# Designing a minibinder against a Nitrospira DUF3786 protein

A methionine lies on a helix of the target, with nonpolar side chains to one side and acidic ones to the other. It marks a site of mixed chemistry on this DUF3786 domain-containing protein from an unclassified Nitrospira. All structures and outcomes here are computed predictions, and none comes from an experiment.

Target sequence: MSSPSQPPFRHLRSKIQEWNAGDLLQTGEQSCQRFRQVAPLHLAPIVTALQEVLQAEGLRATIHDMSDERRHLSLLIEPFDIAITFGPDETPHCFQMSACRRANPENECKALISYQDLELDLGHVMEIIEDVVLRILGPRRASC

Starting binder, 78 residues: SEDELTEEDIREFERILERLLEEAESKEHERAARRAGFALYFLRFYKRKRNQGKPEEFYLSKRVMRAAIEIIEAALSQ

The two are predicted to dock like this:
């Protein structure tokens, strides 16, 4: 069969398609799949506990549910307009946490959290989460 | 299952974590105290949700709690 026209760079396109089909796309799908499986049962309770702590201290906080369109779990701290977002990482071994003030999103705080630690070192997971929240709540200062 | 927390397990883990928190604070071991406080708070949060009849979408197991406790104990043994 013949095709009367072909886009340029067909060897490059073929190579990229091969990489995406074999490695990068499959790894990305595995990472997204793991987050969708783990977050509702293992992460959302932690985020709900964080929400309760914040609200007990007078900070209104709203959790955005996970939808297929969002692919993330988010917590908004409303008085400061801070968005905290959990989502998949490039690899399936970790998930990401990021926090920013939405008025200044380029100044975000990020961390990686191991799925393994959700079972093996819960204290470390919660320590990472608290450290990110403390960092975004408190402006950076010369002394700590 | 075998990893499910019973009411007996929750009481025992709460006692252990309260003791570890007091020990960590008395030794001024800030990181162990911080971790013990987190584990204790999360266990109490789980206990509250379970008592409200809302346990089905909330994961916490004996294995998770035991692992957290072992790490705190190891840190305090240094």
């Amino acid at each position: 069969m013949s095709s009367p026209s072909q886009p340029p760079f067909r060897h490059l396109r073929s190579k990229i398609q091969e990489w995406n089909a074999g490695d990068l796309l499959q790894t990305g799908e595995q990472s997204c799949q793991r987050f969708r499986q783990v977050a509702p049962l293992h992460l959302a309770p932690i985020v709900t506990a964080l929400q309760e702590v914040l609200q007990a201290e007078g900070l209104r906080a709203t959790i955005h549910d996970m939808s297929d369109e969002r692919r993330h779990l988010s917590l908004l701290i409303e008085p400061f307009d801070i968005a905290i977002t959990f989502g998949p990482d490039e690899t399936p071994h970790c998930f990401q946490m990021s926090a920013c003030r939405r008025a200044n999103p380029e100044n975000e705080c990020k961390a990686l959290i191991s799925y393994q630690d959700l079972e093996l070192d819960l204290g470390h997971v919660m320590e990472i989460i608290e450290d990110v929240v403390l960092r975004i709540l408190g402006p950076r200062r010369a002394s700590c | 299952s075998e990893d499910e927390l019973t009411e007996e397990d929750i009481r025992e883990f709460e006692r252990i974590l309260e003791r570890l928190l007091e020990e960590a604070e008395s030794k001024e071991h800030e990181r162990a105290a911080r971790r013990a406080g987190f584990a204790l708070y999360f266990l109490r949060f789980y206990k509250r949700k379970r008592n409200q009849g809302k346990p089905e979408e909330f994961y916490l197991s004996k294995r998770v709690m035991r692992a957290a406790i072992e790490i705190i104990e190891a840190a305090l043994s240094q």

That methionine is the target's M126. The binder faces the site with its second and third helices and the loop between them. Each variant is made from the best design so far and compared with it.

## R34F and R63H

Together, R34F and R63H score far below the starting design. On helix 2, the binder's R34 forms salt bridges with the target's E130 and D131. On helix 3, its R63 pairs with the target's E119. Phenylalanine is uncharged and histidine mostly so, which suits these acids poorly. The variant has no reliable modelled pose, and the two effects cannot be separated.

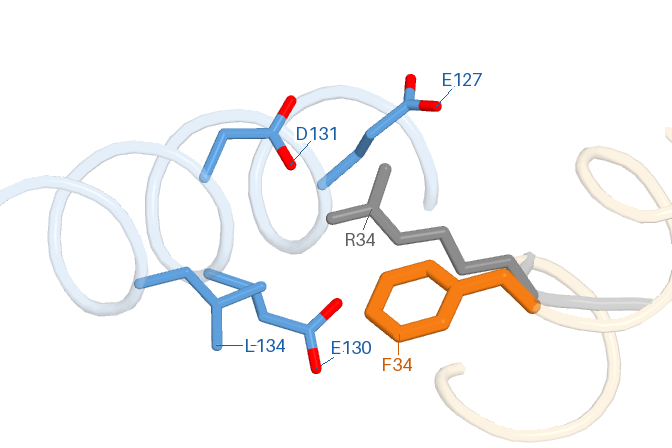
R34F, overlaid on the earlier pose near the target's E127, E130, D131 and L134, with the old side chain gray, the new one orange and target residues blue, as in all close-ups. Throughout, dashed lines are the polar contacts of just the one model drawn; a bond that most other predictions lack is treated as absent in the text.

## Y59F

Y59F leaves predicted binding about the same. Either ring in this binder loop packs against the target's L41 and H42 and keeps a backbone hydrogen bond to L41. The hydroxyl seems dispensable here, but with no gain, tyrosine stays.

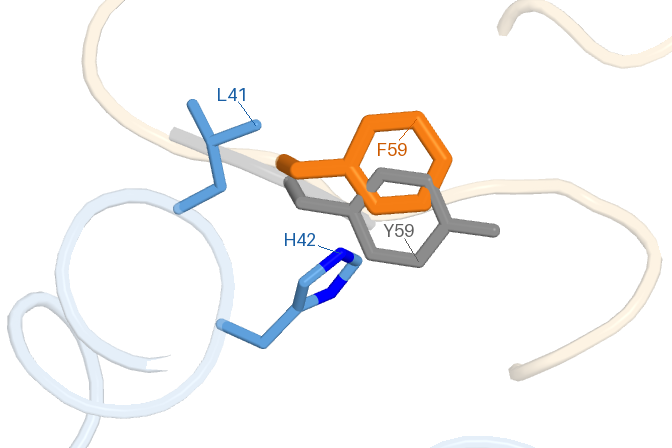
Y59F beside the target's L41 and H42.

## V64R

V64R is predicted to boost binding. The valine on binder helix 3 rests against the target's E119 and L122. Arginine reaches farther and donates hydrogen bonds to the backbone of the target's H42 and L118, which probably anchors the helix. The binder's R35 also gains packing and a hydrogen bond with the target's H124. This becomes the best design so far.

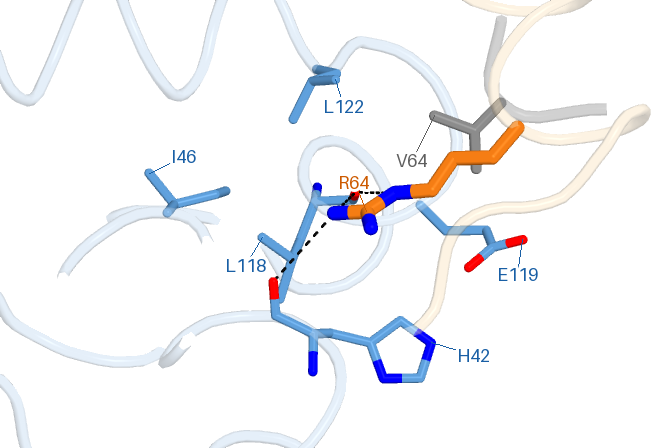
V64R among the target's H42, I46, L118, E119 and L122.

## R48Y and R63H

The R48Y and R63H variant scores well below the best design so far. On binder helix 2, R48 forms a salt bridge with the target's E52, whereas tyrosine finds no lasting contact. Binder position 63 by now only grazes the target's E119, as arginine or histidine. The lost bridge is the likelier cause, though this pair cannot establish that.

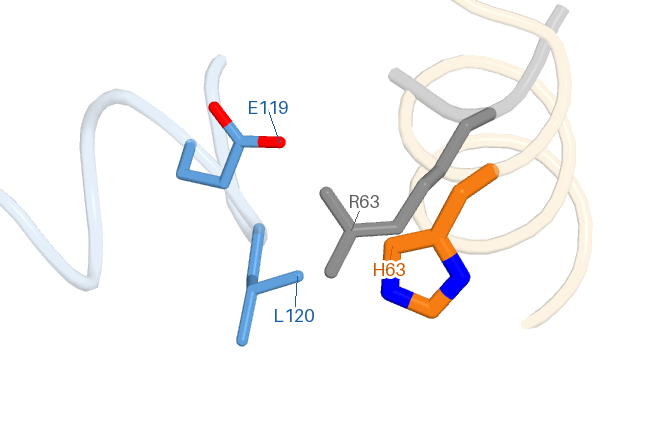
R63H near the target's E119 and L120.

## F38I and Y59S

Combining F38I with Y59S is predicted to diminish binding sharply. The binder's F38, on helix 2, lies across the target's M126, E127 and E130. Its Y59 covers the target's L41 and H42 and, in this design, hydrogen-bonds to E119. Both rings give way to smaller side chains, and no dependable pose emerges. Either loss of packing could be responsible.

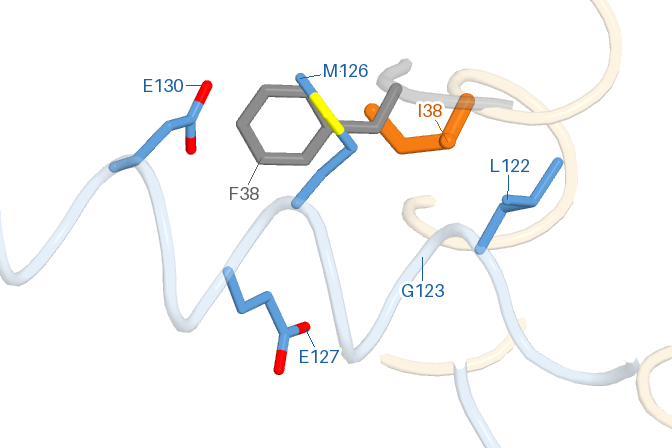
F38I with the target's L122, G123, M126, E127 and E130.

## R48N

R48N alone scores far below the best design so far. Asparagine is short and neutral, and the binder's salt bridge to the target's E52 disappears with no steady contact in its place. Tyrosine lost the same bridge, so this position appears to need reach combined with positive charge.

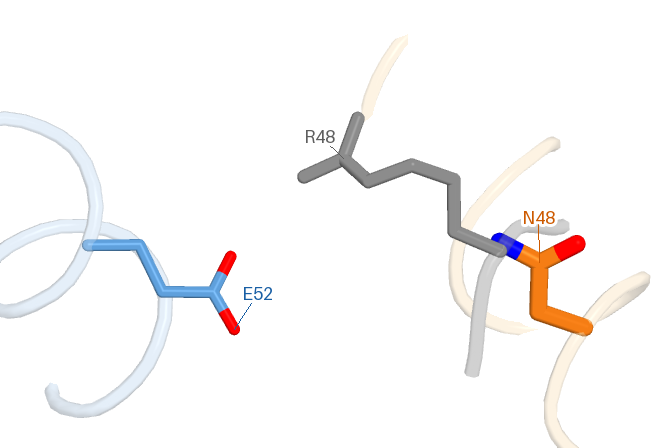
R48N and the target's E52.

## F45V and A68I

With F45V and A68I, predicted binding falls steeply. The binder's F45, on helix 2, spans the target's T48, A49 and E52, while its A68, on helix 3, just brushes the target's L120 and L122. Valine may leave a gap and isoleucine may crowd the interface, but the pose is too uncertain to tell.

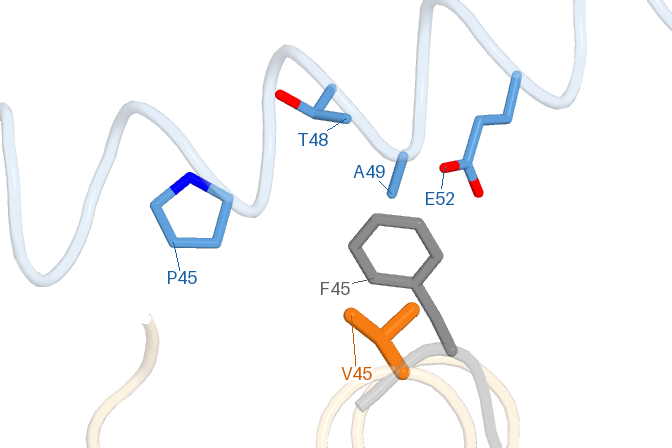
F45V facing the target's P45, T48, A49 and E52.

## F38V and I71V

F38V with I71V also scores far below the best design so far. At binder position 38, valine keeps contact with the target's M126 but otherwise meets L122 and G123 instead of E127 and E130. The binder's nearby R34 loses its bridge to the target's D131. On helix 3, V71 still packs against the target's D121, as isoleucine does. This points toward the missing ring, although neither replacement is tested alone.

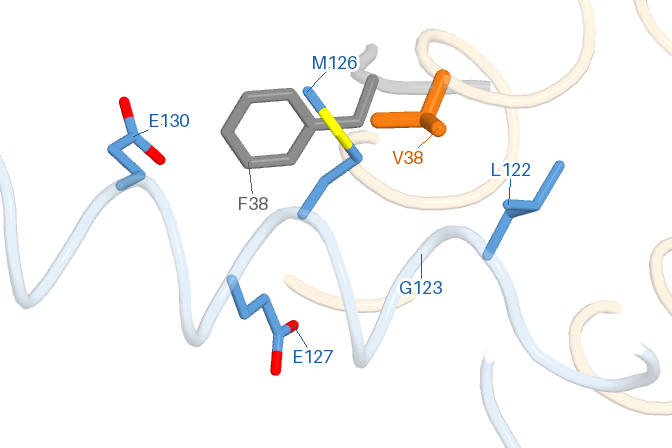
F38V beside the target's L122, G123, M126, E127 and E130.

## F42A

A large drop in predicted binding follows F42A. From binder helix 2, the phenylalanine sits among the target's P45, I46, L122 and M126, a nonpolar patch well suited to burying a ring. Alanine's methyl group probably leaves it unfilled, and the variant cannot be placed with confidence.

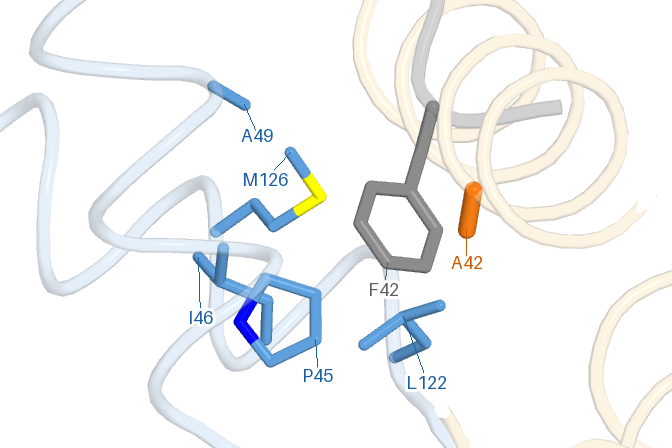
F42A amid the target's P45, I46, A49, L122 and M126.

## E57M

E57M is predicted to diminish binding greatly. The glutamate in the binder's loop only skims the target's P40, L41 and P45, and methionine skims P45 alone. Such light contacts do not explain the result. However, the binder's Y59 loses its backbone hydrogen bond to the target's L41, so the loop may have shifted.

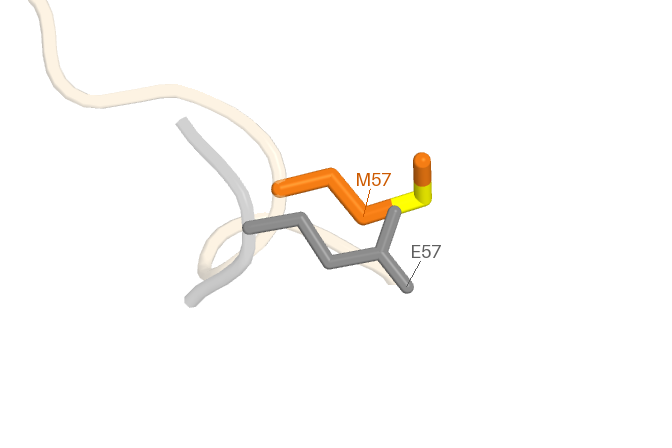
E57M, with no target residue close enough to be drawn.

## F45I

On its own, F45I scores far below the best design so far. The binder gives up the ring lying over the target's T48, A49 and E52, and no trustworthy pose results. Isoleucine is nonpolar too, so this surface seems to favor a broad, flat side chain over a branched one.

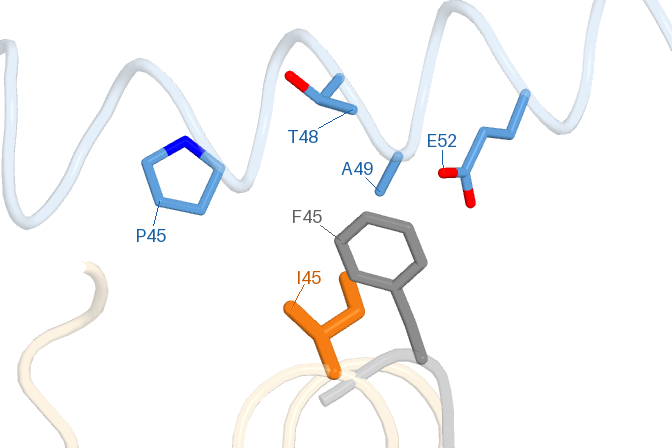
F45I opposite the target's P45, T48, A49 and E52.

## Y41G and F42A

Pairing Y41G with F42A is predicted to diminish binding severely. Binder helix 2 loses both the tyrosine that leans on the target's V53 and the phenylalanine in the nonpolar patch, leaving the pose unresolved. Since F42A alone causes a large drop, little can be learned about the tyrosine.

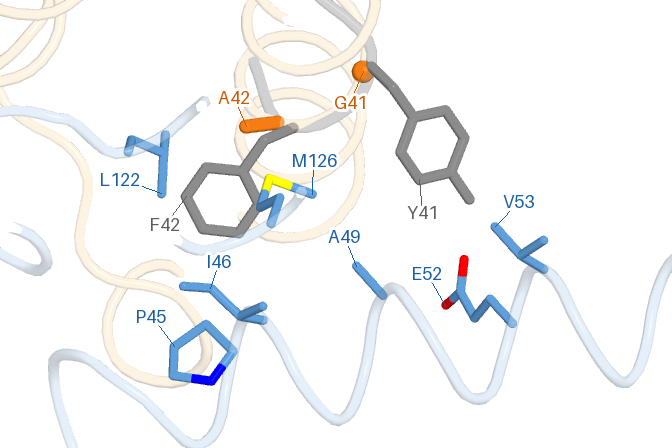
Y41G and F42A, overlaid on the earlier pose near the target's P45, I46, A49, E52, V53, L122 and M126.

## R35Y and R64N

R35Y and R64N together score well below the best design so far. On binder helix 2, R35 bridges to the target's D121 and E127 and hydrogen-bonds to H124. Tyrosine lacks its charge, and asparagine may be too short to repeat the bonds from the binder's R64 to the target backbone. With no credible pose, both explanations remain tentative.

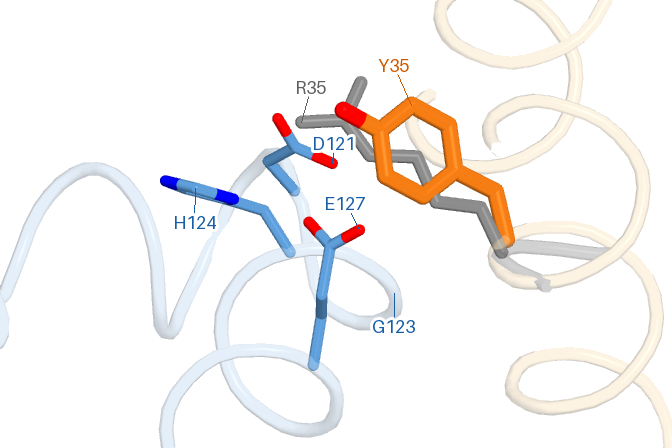
R35Y, overlaid on the earlier pose near the target's D121, G123, H124 and E127.

## K49Y and A67G

The combination of K49Y and A67G scores above the best design so far. On binder helix 2, a lysine paired with the target's E52 becomes a tyrosine that grazes T48. On helix 3, glycine keeps only a trace of alanine's packing against the target's L120. Elsewhere, the binder's Y59 and R64 gain packing on the target's E119, while its R35 loses the bridge to D121.

The lighter contacts at the replaced positions do not explain the gain, though the binder may settle more snugly around the target's E119. Neither replacement can be credited alone, and both are carried forward.

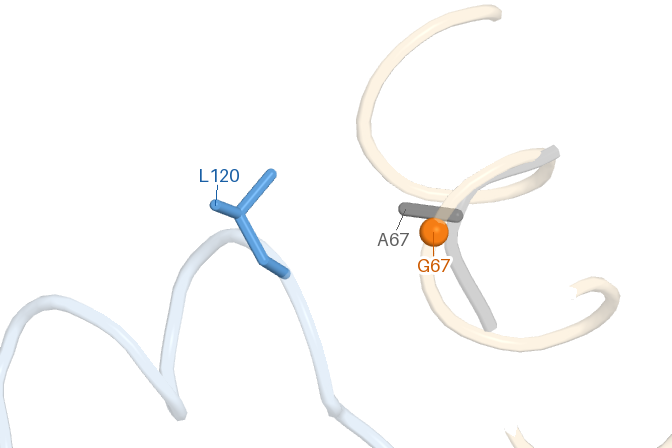
A67G next to the target's L120.

## A39V

A39V is predicted to boost binding. The alanine on binder helix 2 has no steady target contact, while valine just reaches the target's G123. Glycine leaves room for a neighbor's side chain, so valine may fill a small gap, though so faint a contact is thin evidence. The replacement is kept.

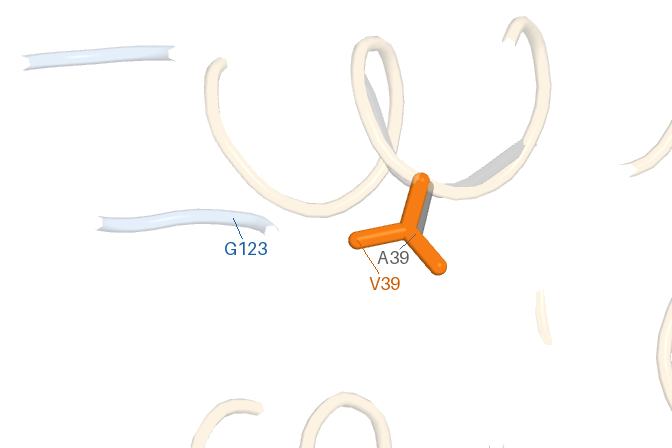
A39V near the target's G123.

## F45N

F45N scores below the best design so far. At this binder position, the small, polar asparagine only brushes the target's A49 and E52 and no longer meets T48. The binder's Y41 also loses a hydrogen bond to the target's E52. As with valine and isoleucine, the ring's coverage seems to be what is missing, so phenylalanine stays.

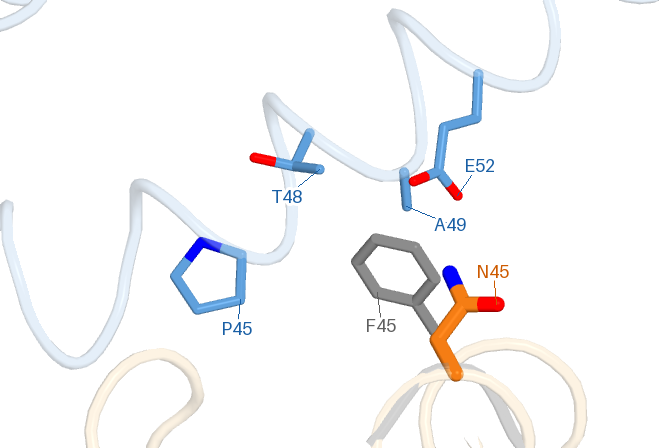
F45N beside the target's P45, T48, A49 and E52.

## What the target wants from a binder

The best design overall carries A39V, K49Y, V64R and A67G. It scores far above the start, and its interface is predicted with confidence.

Final sequence: SEDELTEEDIREFERILERLLEEAESKEHERAARRAGFVLYFLRFYKRYRNQGKPEEFYLSKRRMRGAIEIIEAALSQ

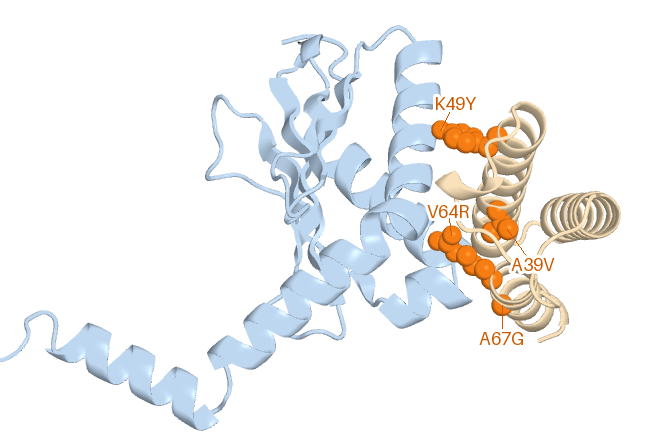
The final complex, with the target pale blue, the binder pale orange and side chains that differ from the start as orange spheres.

The predictions favor an aromatic ridge on binder helix 2. F42 fills the target's nonpolar patch beside M126, F45 covers the surface around the target's A49, and F38 lies over M126, though its role is tested only in pairs. A modest valine suits binder position 39.

Around this ridge, they favor long, positive side chains. The binder's R48 meets the target's E52, and its R64 reaches the backbone of the target's H42 and L118. Its R31, R34 and R35 face the acidic stretch around the target's E127, with less direct evidence for each. In the binder's loop, either tyrosine or phenylalanine serves at position 59.

The predictions argue against shrinking the helix 2 phenylalanines or swapping them for branched side chains, removing the charge at binder position 48, or putting methionine at binder position 57. Not every salt bridge needs preserving, since the binder's K49 gives up its own in a variant that scores higher.